Biochemist: An arginine on a helix of the target meets all three CDRs of this nanobody. The target is the long-chain-fatty-acid--CoA ligase FadD13 from Actinomycetes, possibly just one domain of it.

Target: MSGRDDEMIVSGGENVFPAEVEDLISGHPDVVEAAAIGVDDKEFGARLRAFVVKKPGADLDEDTIKQYVRDHLARYKVPREVIFLDELPRNPTGKVLKRELRKL

Starting nanobody: EVKLVESGGGLVQPGGSLRLSCAASGGNFRLSVMGWYRQTPGKQRDLVADILDESWIMYGDSVKGRFTISRDNTKNTVYLQMNSLKPEDTAVYYCARDDYSSPRTGTSNYKYWGQGTQVTVSS

Predicted complex (target, then binder):
């Protein structure tokens, strides 16, 4: 199971687990790490927003990440937004702090 | 039944413009992924562009910056504005549609297709 029920969003009536999308994106050779959160969407209820840390010097953009996801996962799992960061916010134990990502 | 009807194709000189339209009927248009694909004889259909909403628009590399996809959910219609046309853009252009909830993956894997409209770019 690539996610838990408490980390699931419902988008357009479909269950989406951010962890599944995070795992795929993190497997891209030019990606250091990735995180995804659900955000409210008027039409679909929720949509996925991804945050990506790319390797130094990589020529990686939002469209490339979206295309990578749609090549491997169903269309409703494709992030609507991809935001590039220098690093993901983490607590002292090393866990990604998704509440900090929601502020961005 | 889902039905897709393309229009707006034609003959145009290099550097010219055309606007394609695809009228859709059936199903829930607002919850559909709509796209434009093109095909030359003997080749597979290539992605030109597809759209769900303003936050999910994809373009094929060869058309980025020249073509713009848009949709009007009140008219159940998707459009392709094609500018700076080149002879390489000559093809039959197909409207494509799939449901948002479809498990299909990949760029050319759509459930519903129109009959196509010919675009010819030549001097």
């Amino acid at each position: 199971m690539s996610g838990r029920d408490d980390e699931m969003i419902v988008s357009g009536g479909e269950n989406v687990f951010p962890a599944e999308v995070e795992d795929l994106i993190s497997g891209h050779p030019d990606v250091v790490e990735a995180a995804a959160i659900g955000v409210d969407d008027k039409e679909f209820g929720a949509r996925l927003r991804a945050f990506v840390v790319k390797k130094p010097g990589a020529d990686l953009d939002e469209d490339t990440i979206k295309q990578y996801v749609r090549d491997h996962l169903a269309r409703y799992k494709v992030p609507r937004e991809v935001i590039f960061l220098d690093e993901l916010p983490r607590n002292p134990t090393g866990k990604v702090l998704k509440r900090e990502l929601r502020k961005l | 039944e889902v039905k897709l009807v393309e229009s707006g194709g034609g003959l145009v000189q290099p550097g010219g413009s055309l606007r394609l339209s695809c009228a859709a009927s059936g199903g829930n248009f607002r919850l559909s992924v709509m796209g434009w694909y093109r095909q030359t004889p003997g080749k597979q259909r290539d992605l030109v562009a597809d759209i769900l909403d303003e936050s999910w628009i994809m373009y094929g590399d060869s058309v980025k910056g020249r073509f713009t996809i848009s949709r009007d959910n009140t008219k159940n219609t998707v459009y392709l504005q094609m500018n700076s046309l080149k002879p390489e853009d000559t093809a039959v252009y197909y409207c494509a549609r799939d449901d948002y909830s479809s498990p299909r993956t990949g760029t050319s894997n759509y459930k519903y297709w129109g009959q196509g409209t010919q675009v010819t770019v030549s001097s």

How should I picture the site?

Structural biologist: That residue is Arg75, numbering sequentially along each chain, including the nanobody. The target also presents basic Arg70 and Arg80, and a loop bearing Glu43 and Phe44. All structures here are predicted, and every verdict on binding is computed from them rather than measured.

Biochemist: What does the opening round, G106L in CDR3, do?

Structural biologist: It ranks worse, so the start remains the incumbent. The binder's Gly106 backbone hydrogen-bonds to target Arg70 and Arg75, whereas leucine only grazes Arg70 and Asp71. A side chain probably obstructs that close approach.

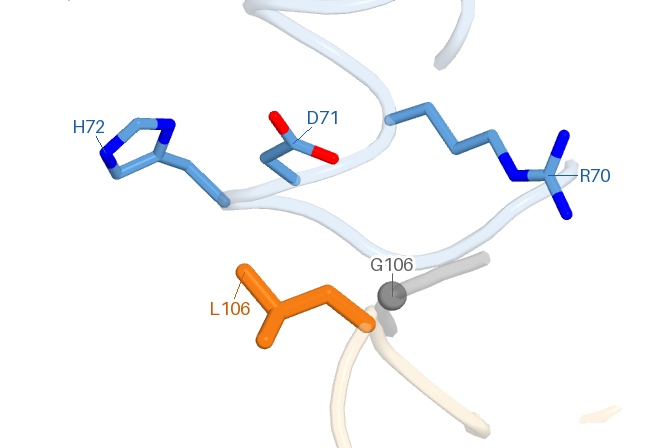
G106L beside target Arg70, Asp71 and His72, with the old residue gray, the new one orange and the target blue. The close-ups each come from a single predicted structure, whose polar contacts are dashed; a bond that most other predictions lack is treated as absent in the text.

Biochemist: And I57H in CDR2?

Structural biologist: Predicted binding is essentially unchanged, and isoleucine stays. It only brushes target Asp63, and histidine finds no steady partner, suggesting a peripheral position.

Biochemist: What about L31W/D50R/D53W?

Structural biologist: That round actually precedes I57H. It spans CDR1 and CDR2, scores far below the start and is dropped. Binder Leu31 lies against target Phe44, while binder Asp50 and Asp53 form salt bridges with target Arg70 and Arg80. The variant cannot be placed reliably. Lost charge pairing is plausible, but no single replacement can be blamed.

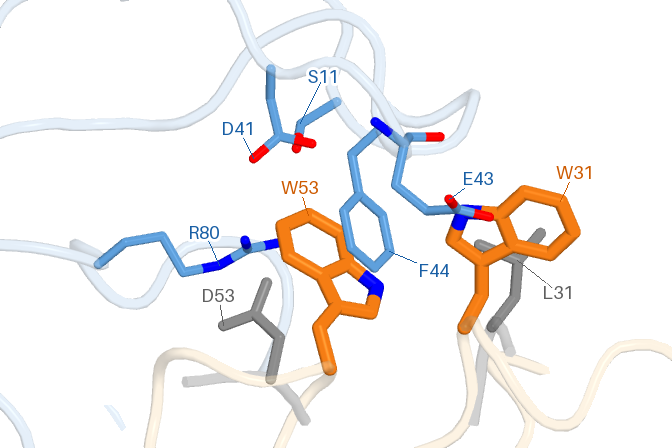
D53W and L31W laid onto the earlier pose, near target Asp41, Phe44 and Arg80.

Biochemist: Returning to I57H, then, does anything change around it?

Structural biologist: It ranks about level with the start despite small rearrangements. Binder Tyr100 gains a hydrogen bond to the backbone of target Tyr76, while binder Met58 and Thr105 lose touch with target Lys66 and His72.

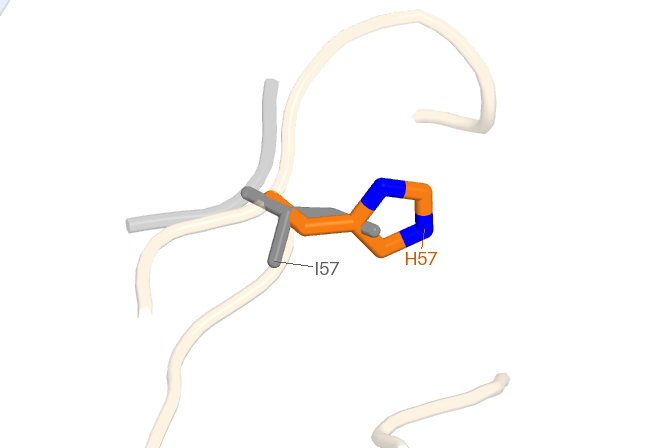
I57H, with no target residue close enough to be drawn.

Biochemist: How does L31M in CDR1 fare?

Structural biologist: It comes out ahead in the prediction and becomes the incumbent. Like leucine, methionine rests against target Phe44, and its flexibility may ease the fit. Elsewhere, binder Ser55 and Thr107 gain hydrogen bonds to target Arg80 and Gln67, while binder Gly106 loses its bond to Arg75.

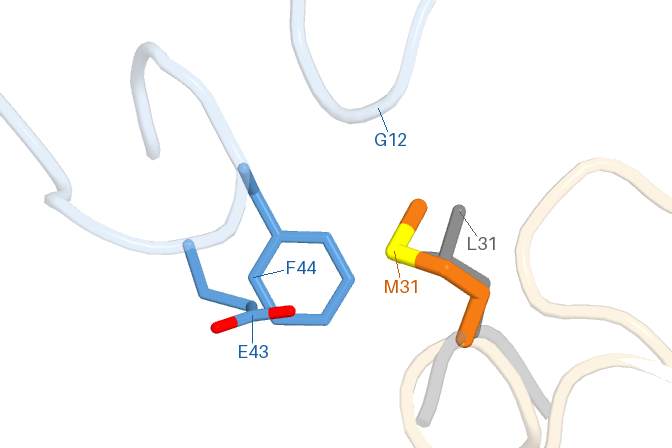
L31M with target Gly12, Glu43 and Phe44.

Biochemist: What happens with Y100W in CDR3?

Structural biologist: Predicted binding is reduced, so tyrosine stays. It hydrogen-bonds to target Ser11 and Arg80 while nestling against Gly12, Phe44 and Tyr76. Tryptophan keeps much of that packing and bonds to the Ser11 backbone, but loses the Arg80 hydrogen bond, suggesting that the hydroxyl matters.

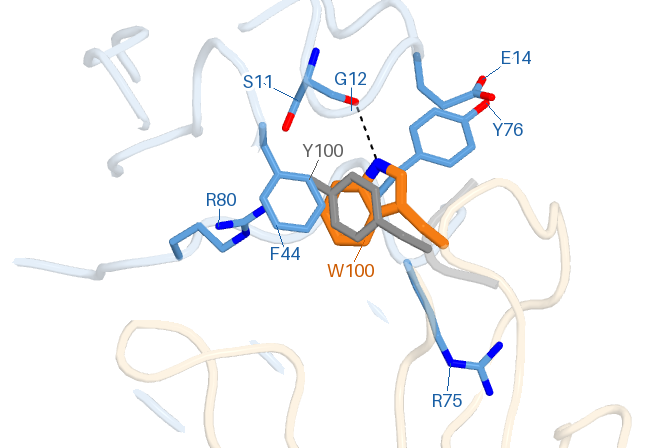
Y100W among target Ser11, Gly12, Phe44, Tyr76 and Arg80.

Biochemist: And Y110M, further along CDR3?

Structural biologist: It is predicted to be advantageous and is carried forward. Tyrosine leans on target Arg75, while methionine hardly reaches it, so the contacts don't explain the gain.

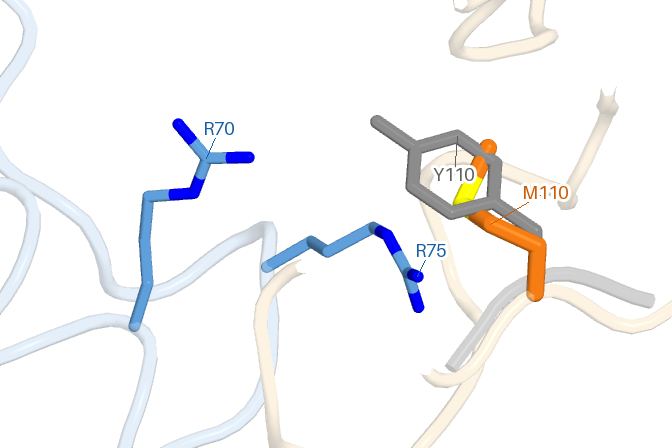
Y110M near target Arg70 and Arg75.

Biochemist: What about M31R/P103E/M110F, in CDR1 and CDR3?

Structural biologist: The combination ranks better and becomes the incumbent. Binder Arg31 retains methionine's contact with target Phe44, adding a salt bridge to Glu43 and a hydrogen bond to its backbone. Where proline skims target Ala74, binder Glu103 hydrogen-bonds to target Tyr76, although it approaches the like-charged Glu14. Binder Phe110 restores packing against Arg75. Any of these could contribute.

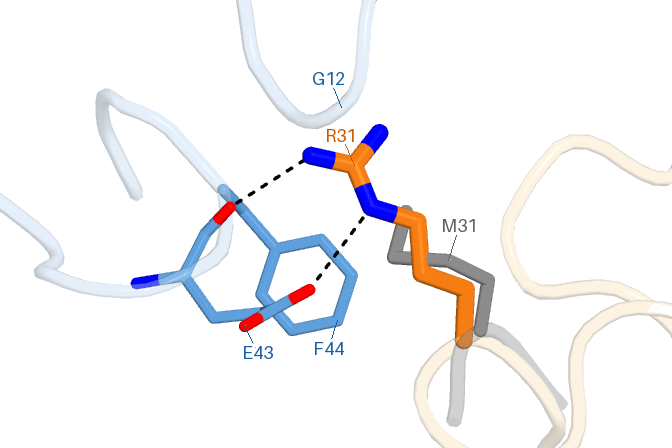
M31R with target Gly12, Glu43 and Phe44.

Biochemist: How does D50Q/L52Y/T105W, in CDR2 and CDR3, compare?

Structural biologist: It ranks far worse and is discarded. In the incumbent, Asp50 pairs with target Arg70, Leu52 meets target Phe44, and Thr105 sits against target His72 and Leu73. The variant has no dependable placement, so lost charge and added bulk are only possible causes.

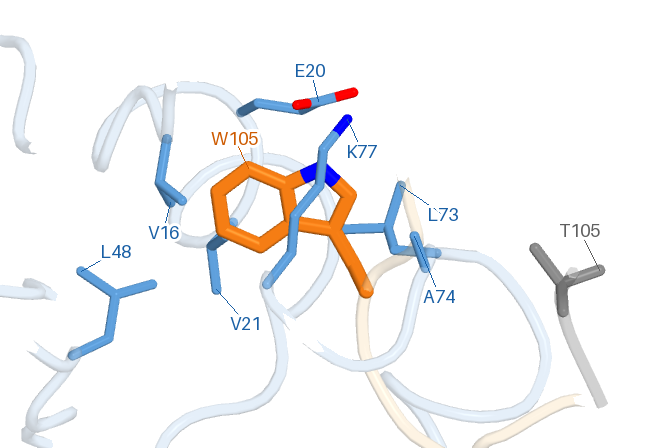
T105W laid onto the earlier pose, with target residues including Leu73, Ala74 and Lys77.

Biochemist: And T105P alone?

Structural biologist: It comes out behind in the prediction, and threonine stays. Proline touches the same target residues, His72 and Leu73, so the contacts offer no clear reason. It may restrict the CDR3 backbone unfavorably.

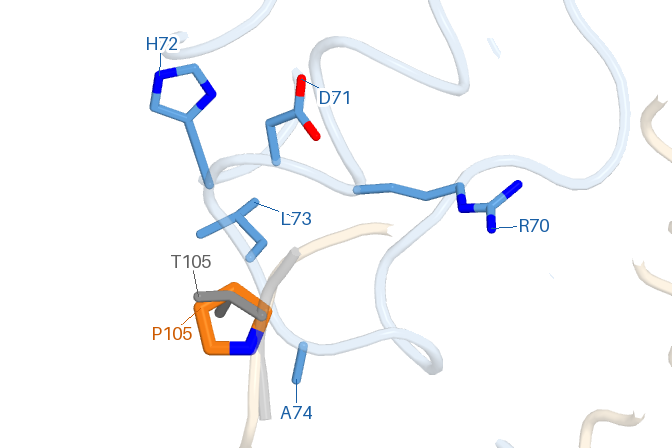
T105P beside the target stretch from Arg70 to Ala74.

Biochemist: What does R30Y/L52I/D98R do, with a replacement in each CDR?

Structural biologist: It is predicted to be severely damaging and isn't kept. The incumbent's Arg30 and Leu52 contact target Glu43 and Phe44, and its Asp98 forms a salt bridge with target Arg75. No trustworthy arrangement emerges for the variant. Facing Arg75 with another arginine could be repulsive, though that change isn't isolated.

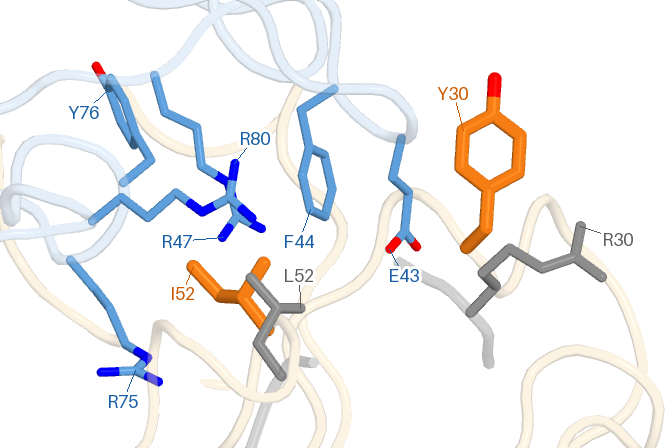
L52I and R30Y with target residues including Glu43, Phe44 and Arg75.

Biochemist: What about F110G in CDR3?

Structural biologist: Predicted binding is sharply reduced, so phenylalanine stays. Glycine removes the ring lying against target Arg75, and the binder's placement becomes uncertain. Some bulk seems necessary here, perhaps also to support the loop.

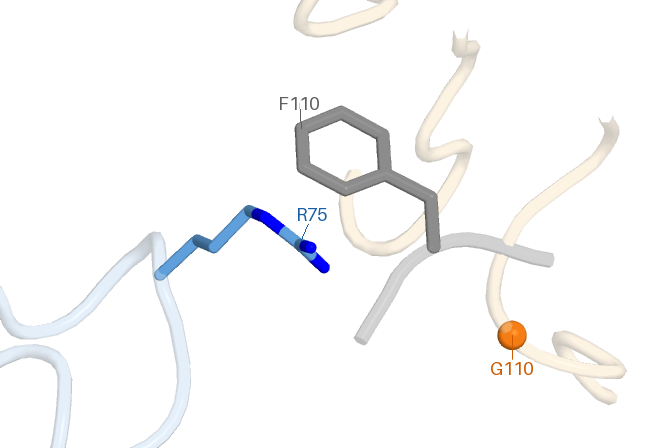
F110G laid onto the earlier pose, beside target Arg75.

Biochemist: And S101M in the same loop?

Structural biologist: It is predicted to be tolerated, ranking about level, and isn't adopted. Serine contacts target Glu14, while methionine also reaches Ser11, Gly12, Phe44 and Tyr76. However, binder Tyr100 loses its hold on Ser11 and Gly12, so the neighbors may simply trade contacts.

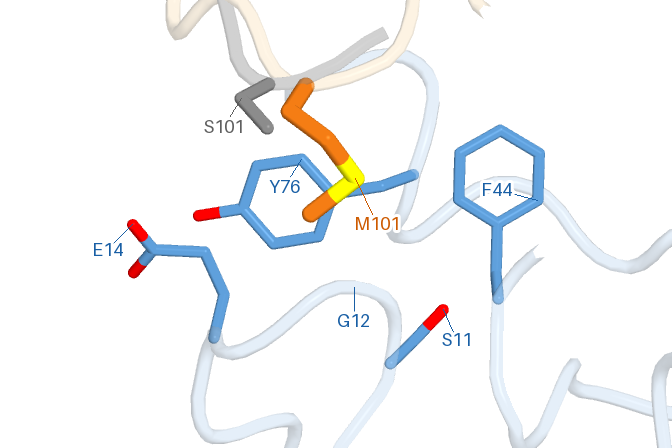
S101M among target Ser11, Gly12, Glu14, Phe44 and Tyr76.

Biochemist: How does the round with F110D go?

Structural biologist: It scores far below the incumbent, which stands. Aspartate might seem a natural partner for target Arg75, but no convincing complex is predicted. Since tyrosine, methionine and phenylalanine are all accommodated, nonpolar bulk probably matters more here than opposite charge.

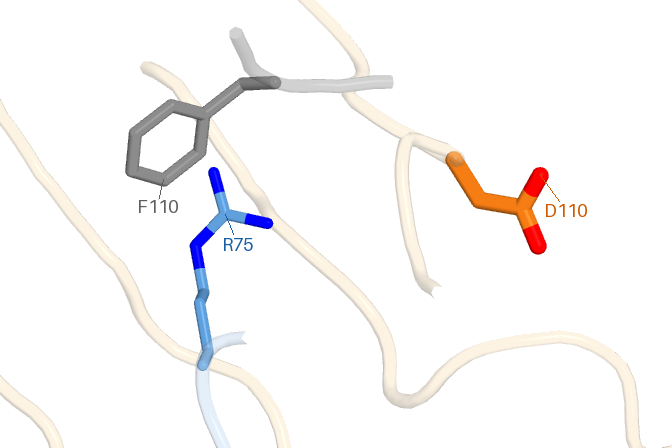
F110D laid onto the earlier pose, beside target Arg75.

Biochemist: What about V33L/D50Y/G106Q, across all three CDRs?

Structural biologist: It ranks far worse and is dropped. Binder Leu33 keeps valine's contact with target Arg75, but Tyr50 exchanges the salt bridge with target Arg70 for a hydrogen bond to Gln67. Binder Gln106 loses glycine's backbone bond to Arg70 and merely skims it. Loosening that arginine's contacts may explain the fall.

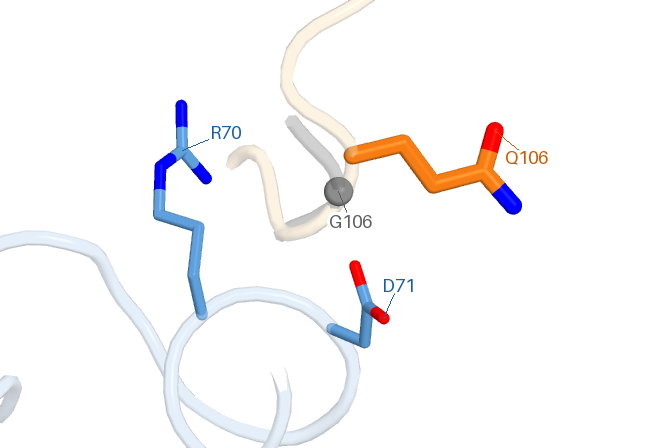
G106Q near target Arg70 and Asp71.

Biochemist: And D50Y/W56Y/M58Q, all in CDR2?

Structural biologist: It comes out far behind in the prediction and isn't kept. The original residues engage target Arg70, Arg75, Arg80 and Lys66. In the variant the binder shifts: Tyr50 meets target Glu7 and Met8, Tyr56 meets target Asp6, and Gln58 makes only glancing contact. Salt bridges to target Arg80 and Asp63 also disappear, and the new contacts apparently cannot compensate.

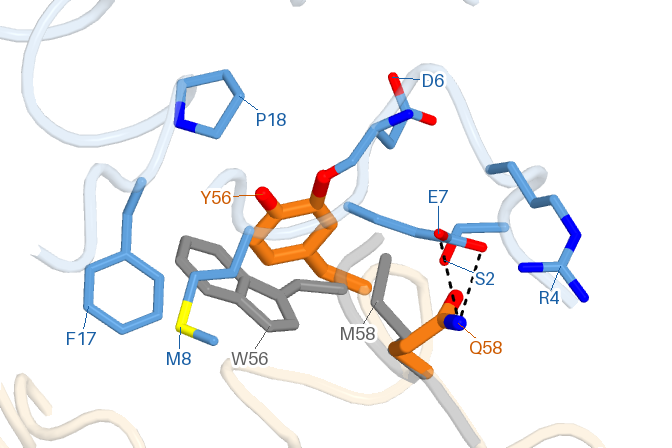
W56Y and M58Q, with the old binder laid onto the new pose, near target Arg4, Asp6, Glu7 and Met8.

Biochemist: What does T107K in CDR3 do?

Structural biologist: It is predicted to be damaging, so threonine stays. Threonine sits against target Gln67 and hydrogen-bonds to it, whereas lysine only brushes Gln67, Arg70 and Asp71. A short polar group seems to fit this helix better.

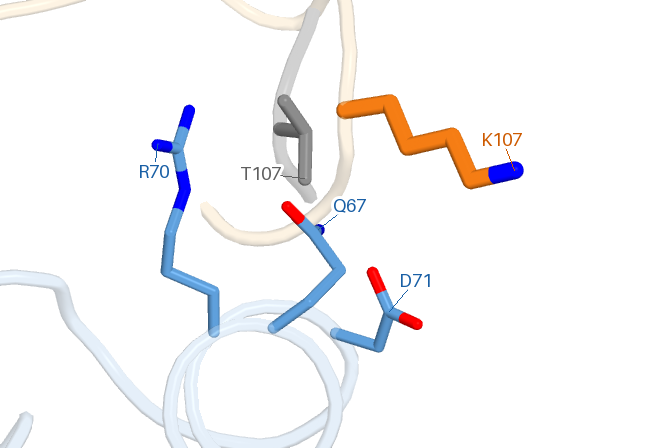
T107K with target Gln67, Arg70 and Asp71.

Biochemist: And W56E in CDR2?

Structural biologist: It scores below the incumbent and is set aside. Tryptophan lies against target Arg75 and Arg80, while glutamate forms salt bridges with Arg47 and Arg75. Binder Asp50 and Asp53 gain bridges too, but Asp53 and Ser55 lose their links to target Arg80. The new charge pairs probably don't repay the lost packing and bonds.

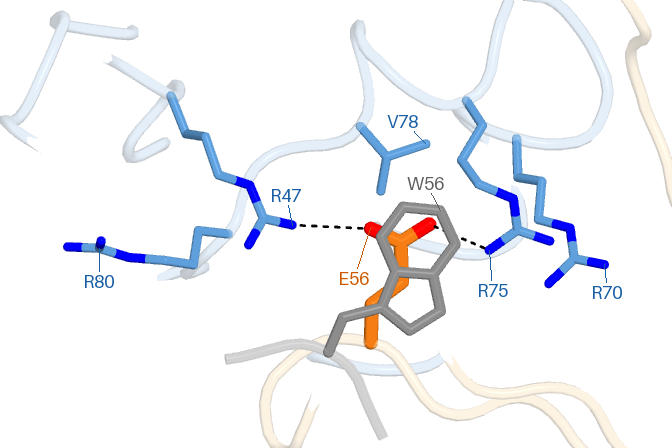
W56E among target Arg47, Arg70, Arg75, Val78 and Arg80.

Biochemist: Which design is best overall?

Structural biologist: The one carrying L31R/P103E/Y110F relative to the start. It ranks far better than the starting nanobody, and its interface is confidently predicted.

Final nanobody: EVKLVESGGGLVQPGGSLRLSCAASGGNFRRSVMGWYRQTPGKQRDLVADILDESWIMYGDSVKGRFTISRDNTKNTVYLQMNSLKPEDTAVYYCARDDYSSERTGTSNFKYWGQGTQVTVSS

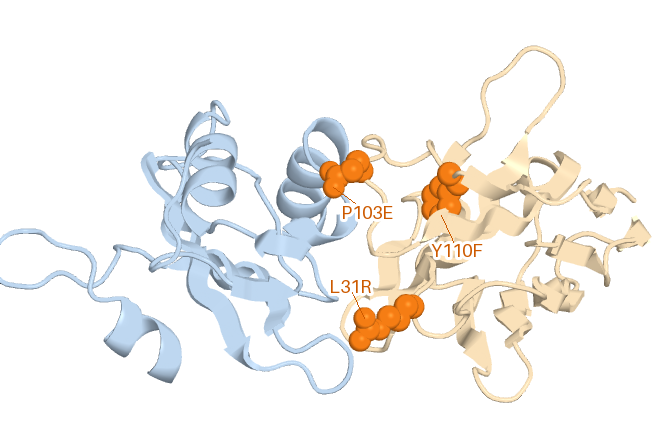
The final complex, with the target pale blue, the binder pale orange and side chains differing from the start as orange spheres.

Biochemist: So what does this target want from a binder?

Structural biologist: The predictions favor meeting its arginines with both charge and broad side chains. Binder Asp50, Asp53 and Asp98 pair with target Arg70, Arg80 and Arg75 respectively, although none is replaced alone. Binder Trp56 and a large nonpolar residue at 110 flank Arg75, while Tyr100 supplies a ring and hydrogen bonds. At binder position 31, the predictions favor a long, flexible side chain against target Phe44: methionine, or arginine reaching Glu43, the latter seen only alongside binder Glu103 and Phe110.

They also favor keeping the binder's compact Thr105, Gly106 and Thr107. They disfavor bulk at 106, glycine at 110, acids at 56 or 110, and combined replacements that remove the aspartates.